# Mutating a minibinder against a Holdemanella Arm DNA-binding domain-containing protein

The target is an Arm DNA-binding domain-containing protein from Holdemanella, and the sequence used here may be a single domain of it.

Target sequence: MPVYKDKQRGTWYISTSYTPKKGFYKKKTVRGFKKKSDALNYERVIMIQLKQKAKYNFVLGLKLEDVWKEYSDYMRLTEWKDSTYNANSCIYKKHIKPYFLGRDLLQIQKKEITEWHTALVKKGLSKPSINVIHTAFSGIYTYANDIYDIKNSEYEVK

The binder is a helical minibinder of 84 residues.

Starting sequence: DKDDEFLELLDRFLQIAQKKFKENGVSEKEFYKTMKKLTKGFARFFDFVFDNGPGASGLSPETIDRLADLFLAAFRFFRRRRRQ

Predicted structure:
């Protein structure tokens, strides 16, 4: 059973092994679940994607909207209060999703990020607003990098 | 709709907050660093907006300015503690 209690924090974590390539074993540890059942449900979800990556040597369906749902569900169960979830969900829904509908997270190029920011400026959004919106976008990539070992430093928040 | 009203409020708040930080000698870099770190304060601010007002669209410019002052005051309080 890949779910364990973090007695010092009073939370639950997952630690599970998978095979990213033939002959390699890797452990994935994800912490901060308030309930054991939430940790179990999360482990089920990510193990489907990790097993698919190991079997087919890539992750199918790494669409932004799917990663957003996985990321926001995880954060809601671990770190985000409801108001933080609502705020980030609102930002995603109105300022991120319409610009990247149907896009694979790994296929979005730097030019498209620049065009996205330009469109936000044209809508009248202020520089600090665009920074907050970009931070929310970057969080999705940081989550995907941590879980699926994707590497694209062009999207990292500096 | 409520989402658009929230996002307009957020934009106005962030503009006013950035101006107040600049006027009080806080660098643009430190302002953005603070925005990244204040997820809990960010959450409490938007709990107040979403849960306590009859329609968030009714918030006056004066109320937004007061909220931005509160944000600056919180920054100063936590910076003072870090300097210990």
């Amino acid at each position: 059973m890949p779910v364990y209690k973090d007695k010092q924090r009073g939370t639950w974590y997952i630690s599970t092994s998978y095979t990213p390539k033939k002959g390699f074993y890797k452990k994935k540890t994800v912490r901060g679940f308030k309930k054991k059942s939430d940790a179990l449900n999360y482990e089920r979800v990510i193990m489907i994607q990790l097993k698919q990556k190991a079997k087919y040597n890539f992750v199918l369906g790494l669409k932004l909207e799917d990663v957003w749902k996985e990321y926001s569900d995880y954060m809601r169960l671990t770190e985000w209060k409801d108001s933080t979830y609502n705020a980030n969900s609102c930002i995603y829904k109105k300022h991120i999703k319409p610009y990247f509908l149907g896009r694979d997270l790994l296929q979005i190029q730097k030019k498209e990020i620049t065009e996205w920011h330009t469109a936000l400026v044209k809508k009248g959004l202020s520089k600090p607003s665009i920074n907050v919106i970009h931070t929310a976008f970057s969080g999705i990539y940081t989550y995907a990098n941590d879980i699926y070992d994707i590497k694209n430093s062009e999207y990292e928040v500096k | 709709d409520k989402d658009d009203e929230f996002l307009e409020l957020l934009d106005r708040f962030l503009q006013i907050a950035q101006k107040k930080f600049k006027e009080n000698g806080v660098s643009e870099k430190e302002f953005y660093k603070t925005m990244k770190k204040l997820t809990k304060g960010f959450a409490r601010f938007f709990d107040f907006v979403f849960d306590n007002g009859p329609g968030a669209s009714g918030l006056s410019p004066e109320t937004i300015d007061r909220l931005a002052d509160l944000f600056l005051a919180a920054f100063r309080f936590f910076r003072r503690r870090r300097r210990q």

The site is mostly helical. It includes the target's stretch from S83 to H95 and a second region from L125 to A136, which begins in a loop. All structures and binding effects described here come from computation, not from experiment. Each mutant is compared with the baseline, the best design up to that point.

## K36E

K36, in the binder's helix 2, rests against the target's V157 and hydrogen-bonds to the backbone of K158. Against the baseline, K36E likely ties on binding.

Glutamate keeps the V157 contact but loses the hydrogen bond. That bond appears to contribute little, and even reversing the charge is tolerated. The baseline stays as it is.

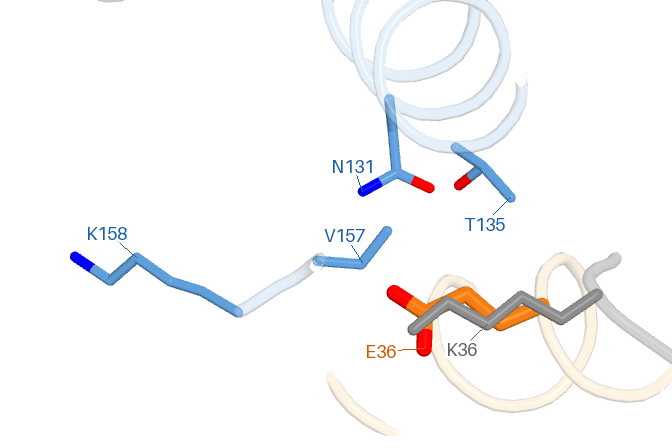
K36E near the target's N131, T135, V157 and K158, with the old side chain in gray, the new one in orange and target residues in blue. Dashes in these pictures mark polar contacts in a single prediction; only those that persist from model to model count as bonds in the text.

## Y32L

Y32, also in helix 2, lies against the target's P128 and N131. When introduced into this binder, Y32L has essentially no predicted effect on binding.

Leucine still reaches N131 but no longer meets P128. The aromatic ring seems dispensable, although replacing it gains nothing, so Y32 stays.

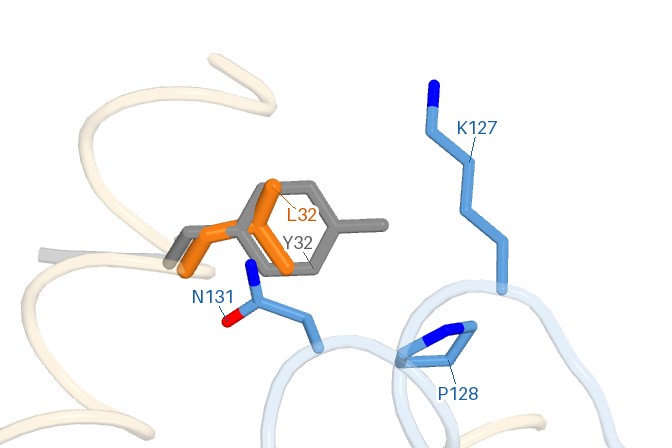
Y32L with the target's K127, P128 and N131.

## D3H

D3, in the binder's helix 1, forms a salt bridge with the target's K93 and touches C90 and K94. In this binder, D3H is predicted to reduce binding.

Histidine retains only the C90 contact. A mostly neutral ring is probably a poor substitute for a negative charge beside these lysines. The mutation is dropped.

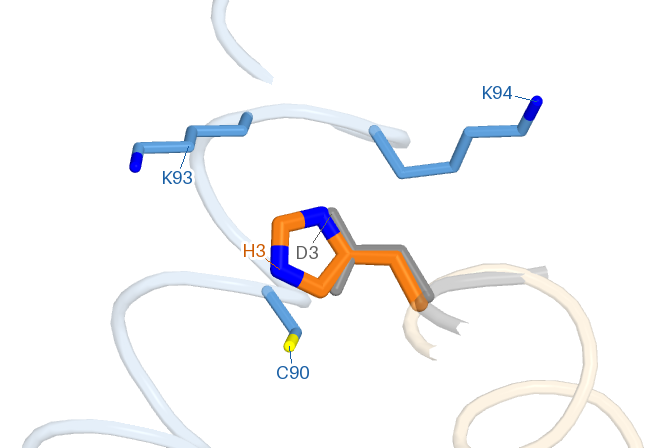
D3H with the target's C90, K93 and K94.

## L14Y

L14 extends from helix 1 to nestle against the target's P128, S129 and V132. The L14Y mutant is predicted to engage the target far less strongly than the baseline does.

Tyrosine touches the same residues. Elsewhere, the binder's K40 reaches the target's E79, while the binder's D3 loses contact with K94. These changes hardly explain so large a loss, but the long, rigid side chain may fit poorly where leucine sits. L14 is kept.

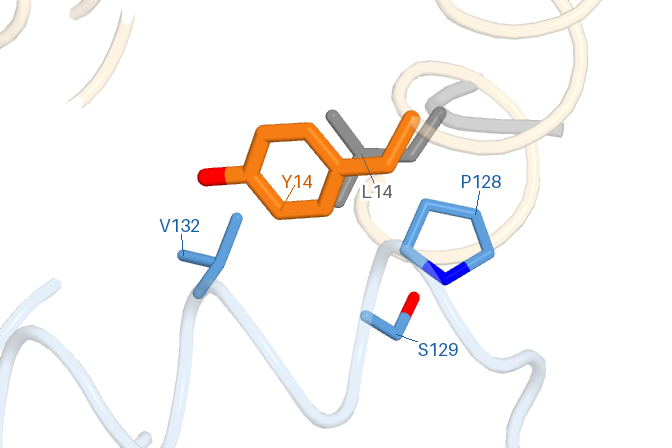
L14Y with the target's P128, S129 and V132.

## L14T

L14T puts a smaller, polar residue in place of the leucine that meets the target's P128, S129 and V132. Against the baseline, it likely loses on binding by a wide margin.

The mutant cannot be placed reliably on the target, so its contacts are unknown. With both a larger and a smaller replacement faring badly, the position probably depends on leucine's size and nonpolar shape. The baseline is unchanged.

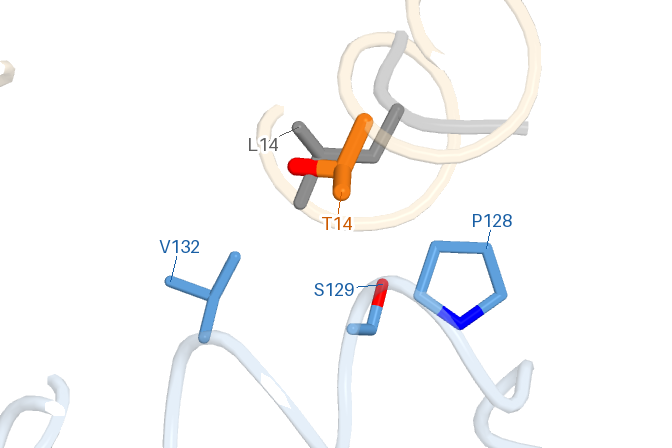
L14T with the target's P128, S129 and V132.

## D4N

The binder's D4 makes a salt bridge with the target's K94. When introduced into this binder, D4N is expected to leave binding about the same.

Asparagine only grazes K94, while the binder's F31 and K40 gain contacts with the target's P128 and T135, respectively. Those gains may offset the lost bridge, or the bridge may matter little because the binder's D1 also pairs with K94 in the baseline. D4 stays.

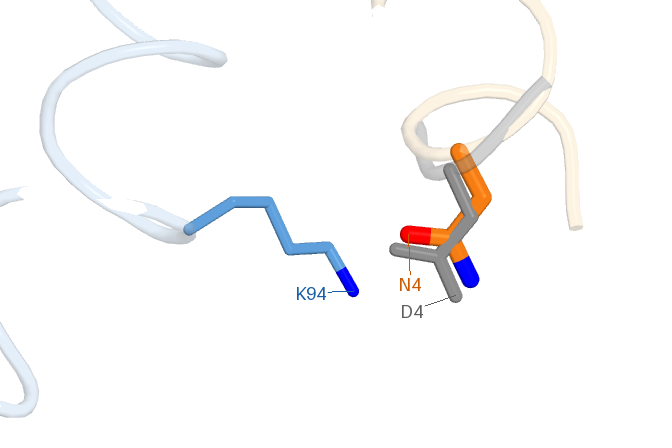
D4N with the target's K94.

## M35T

M35, in helix 2, leans on the target's V132. In this binder, M35T is predicted to boost binding.

Threonine makes only glancing contact with N131 and V132, but the binder's F31 now meets the target's P128. A shorter side chain may let helix 2 settle more comfortably. The F31 contact also appears with D4N, without a net benefit, so it is unlikely to be the whole explanation. M35T joins the baseline.

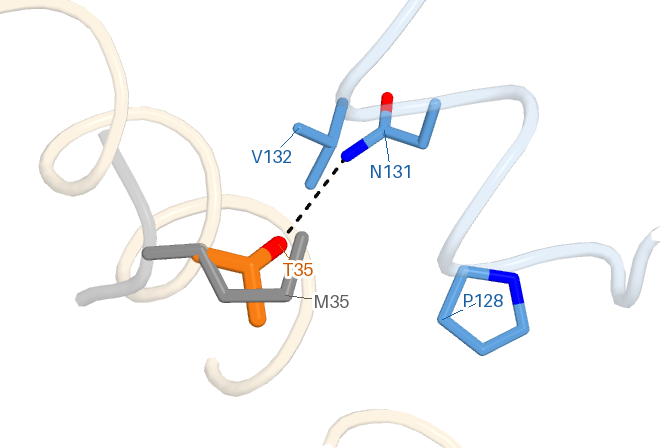
M35T with the target's P128, N131 and V132.

## L14Y in the M35T background

L14Y is now made in the new baseline, where leucine still contacts the target's P128, S129 and V132. This mutant is predicted to engage the target much less strongly than the baseline does.

Tyrosine holds on to V132 alone. Shortening residue 35, which also borders V132, does not seem to make room for the ring. L14 is retained.

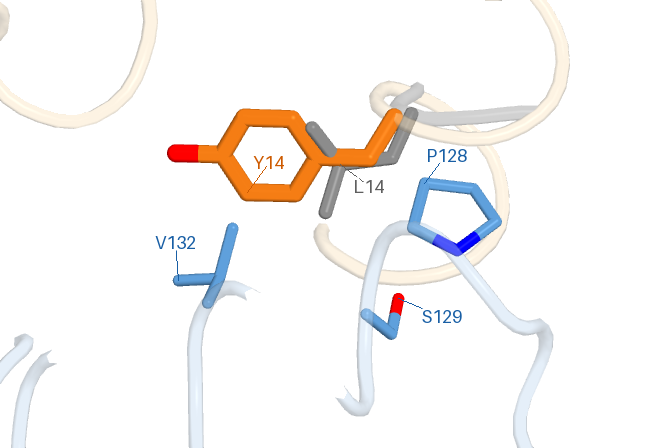
L14Y in the M35T background, with the target's P128, S129 and V132.

## D47A

D47, in the binder's helix 3, hydrogen-bonds to the target's S83. Against the baseline, D47A likely loses on binding.

Alanine's side chain cannot make that bond and merely brushes S83. The binder's A43 also loses contact with the target's T84. A polar partner for S83 probably helps secure this end of the interface, and D47 is kept.

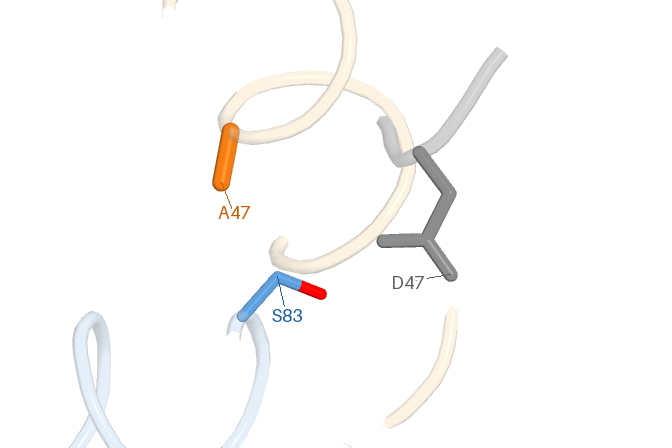
D47A with the target's S83, the old binder superimposed on the new pose.

## K36D

In the current baseline, the binder's K36 touches the target's T135 and K158 and hydrogen-bonds to the K158 backbone. When introduced into this binder, K36D has no appreciable predicted effect on binding.

Aspartate gives up K158, keeps touching T135, and hydrogen-bonds to both N131 and T135. The binder's A43 loses the target's T84. As with K36E, the position seems tolerant of either charge, and the new hydrogen bonds bring no net gain. K36 stays.

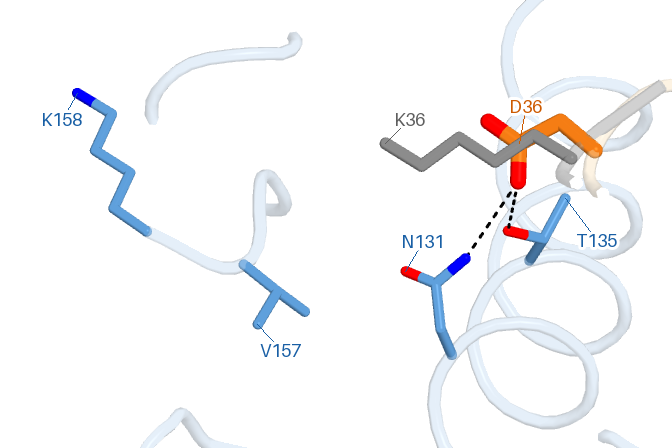
K36D with the target's N131, T135, V157 and K158.

## F50S

F50, in helix 3, only skims the target's S83. In this binder, F50S is not expected to alter binding.

Serine has no consistent contact with the target. In this pose the phenylalanine probably buries too little target surface to be missed. The mutation is not carried forward.

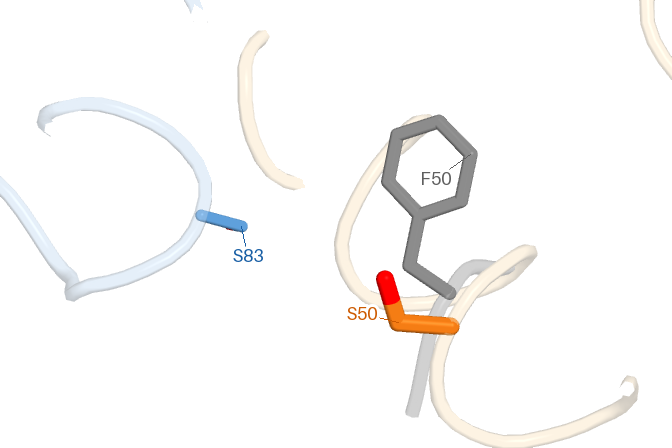
F50S with the target's S83.

## L7A

L7, in helix 1, sits among the target's C90, I91, K94 and H95. The L7A mutant is predicted to engage the target far more weakly than the baseline does.

Alanine is left with faint contacts to C90 and H95. The binder's L10 picks up I91, and its A43 trades the T84 contact for a backbone hydrogen bond to the target's S83. These adjustments apparently cannot replace the nonpolar bulk that leucine buries. L7 remains.

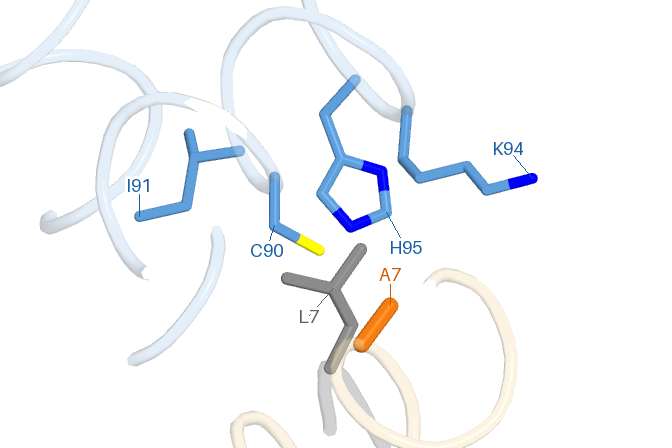
L7A with the target's C90, I91, K94 and H95.

## D3F

D3F places phenylalanine where the binder's aspartate pairs with the target's K93 and touches C90 and K94. Against the baseline, it likely loses heavily on binding.

The ring touches all of those residues but cannot form a salt bridge. Elsewhere, the binder's F46 gains the target's S83, and its A43 loses T84. Together with D3H, this suggests that the negative charge matters more here than surface contact does. D3 is kept.

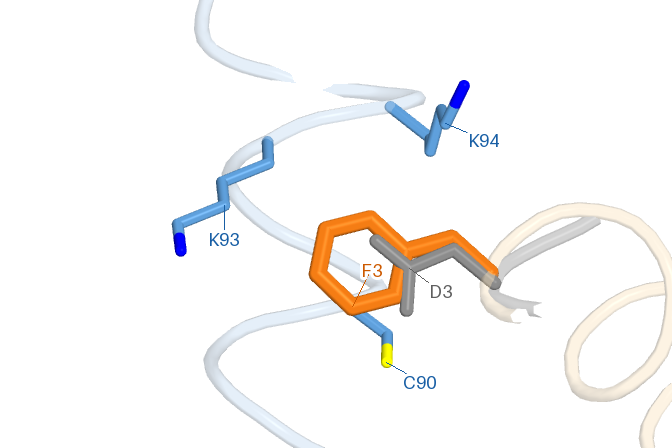
D3F with the target's C90, K93 and K94.

## F42K

F42 lies in the loop between the binder's helices 2 and 3 and makes no lasting contact with the target. When introduced into this binder, F42K is predicted to improve binding.

Lysine makes no lasting contact either, and the binder's neighboring A43 loses the target's T84. The contacts do not explain the gain, though a polar residue might suit the loop's shape or exposure better. The baseline becomes M35T/F42K.

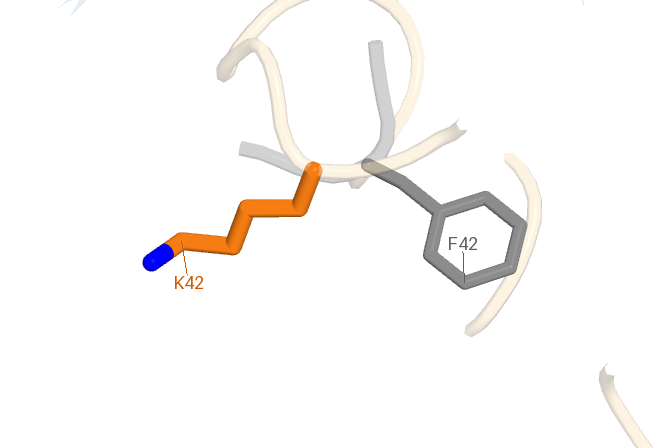
F42K, with no target residue near enough to be drawn.

## D11F

D11, in helix 1, touches the target's L125 and S129 and hydrogen-bonds to the S126 backbone and the side chains of S126 and S129. In this binder, D11F is predicted to reduce binding sharply.

Phenylalanine contacts H95, L125, S129 and I133 but supplies no hydrogen bonds. The binder's L7, L14 and F31 also lose the target's H95, S129 and P128, respectively. Aspartate is well suited to accepting bonds from serine hydroxyls and backbone amides at the start of a helix. The ring probably leaves those donors unsatisfied and displaces its neighbors. D11 stays.

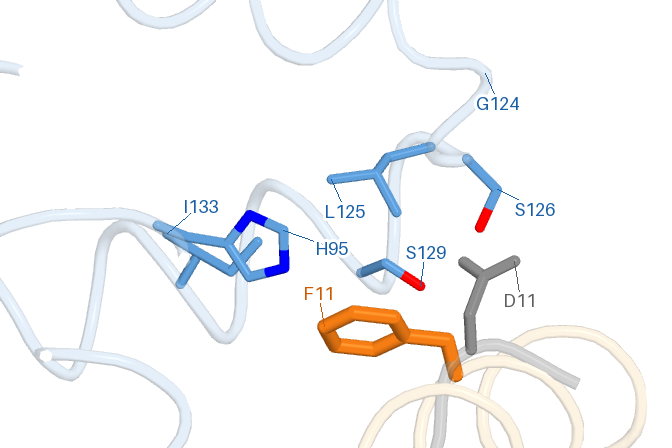
D11F with the target's H95, G124, L125, S126, S129 and I133.

## Y32V

The binder's Y32 now rests against the target's K127, P128 and N131. The Y32V mutant is predicted to engage the target about as strongly as the baseline does.

Valine keeps only a slight contact with N131. As with Y32L, giving up the ring costs little, suggesting that its contacts add little on balance. The baseline keeps Y32.

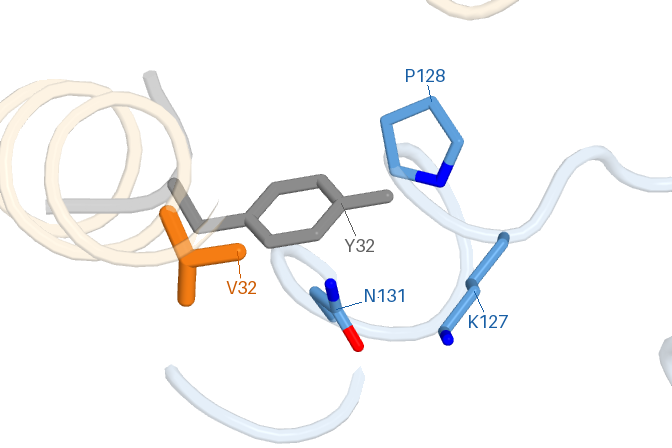
Y32V with the target's K127, P128 and N131.

## F46L

F46, in helix 3, lies against the target's S83 and A87. Against the baseline, F46L likely wins on binding.

Leucine itself has no persistent target contact. However, the binder's T39 gains the target's T135 and A136, its F50 gains T84, and its R44 no longer sits close to the target's like-charged K81. The smaller side chain may allow a shift that improves packing and relieves repulsion. F46L is carried forward.

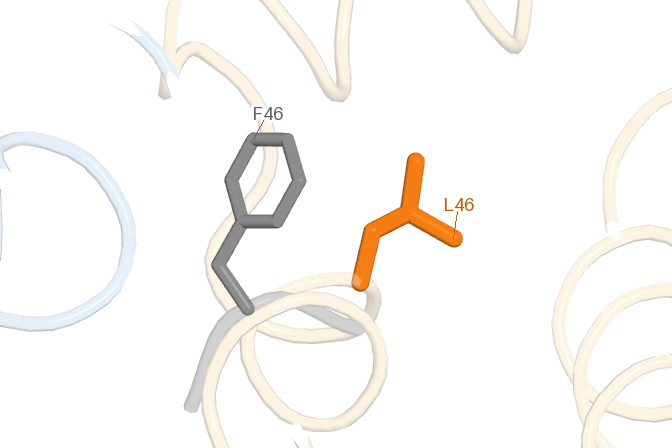
F46L with the old binder superimposed on the new pose and no target residue near enough to be drawn.

## The resulting design

The best design is M35T/F42K/F46L. It is predicted to bind far better than the starting binder, and its interface is modelled with confidence.

Final sequence: DKDDEFLELLDRFLQIAQKKFKENGVSEKEFYKTTKKLTKGKARFLDFVFDNGPGASGLSPETIDRLADLFLAAFRFFRRRRRQ

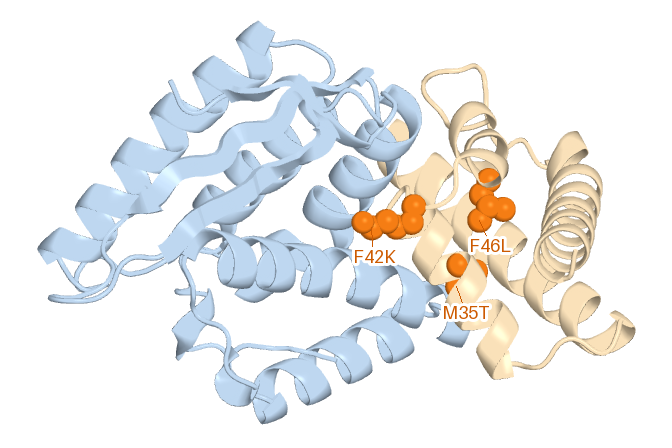
The final complex, with the target in pale blue, the binder in pale orange and the side chains that differ from the start as orange spheres.

## What this target wants from a binder

The predictions favor an interface anchored by the binder's helix 1. Position 7 wants a nonpolar side chain such as leucine against the target's C90, I91, K94 and H95. Position 14 wants leucine's fit against P128, S129 and V132. Aspartate is favored at position 3, for the target's K93, and at position 11, for S126 and S129. The changes to avoid are rings at these aspartates, alanine at 7, and tyrosine or threonine at 14.

A hydrogen-bonding partner for the target's S83 also appears useful. The binder's D47 fills that role early on, while in the final model D51 takes it over and D47 lies against the target's K81.

The predicted gains come from threonine at binder position 35, lysine at 42 and leucine at 46. Each replaces a large hydrophobic residue and makes little or no direct contact, so the benefit is probably indirect. Positions 4, 32, 36 and 50 tolerate the substitutions tried, although F50 touches more of the target in the final pose and may matter more there. Overall, the predictions favor preserving the helix 1 anchors and trimming selected bulky hydrophobic residues in helices 2 and 3 and the loop between them.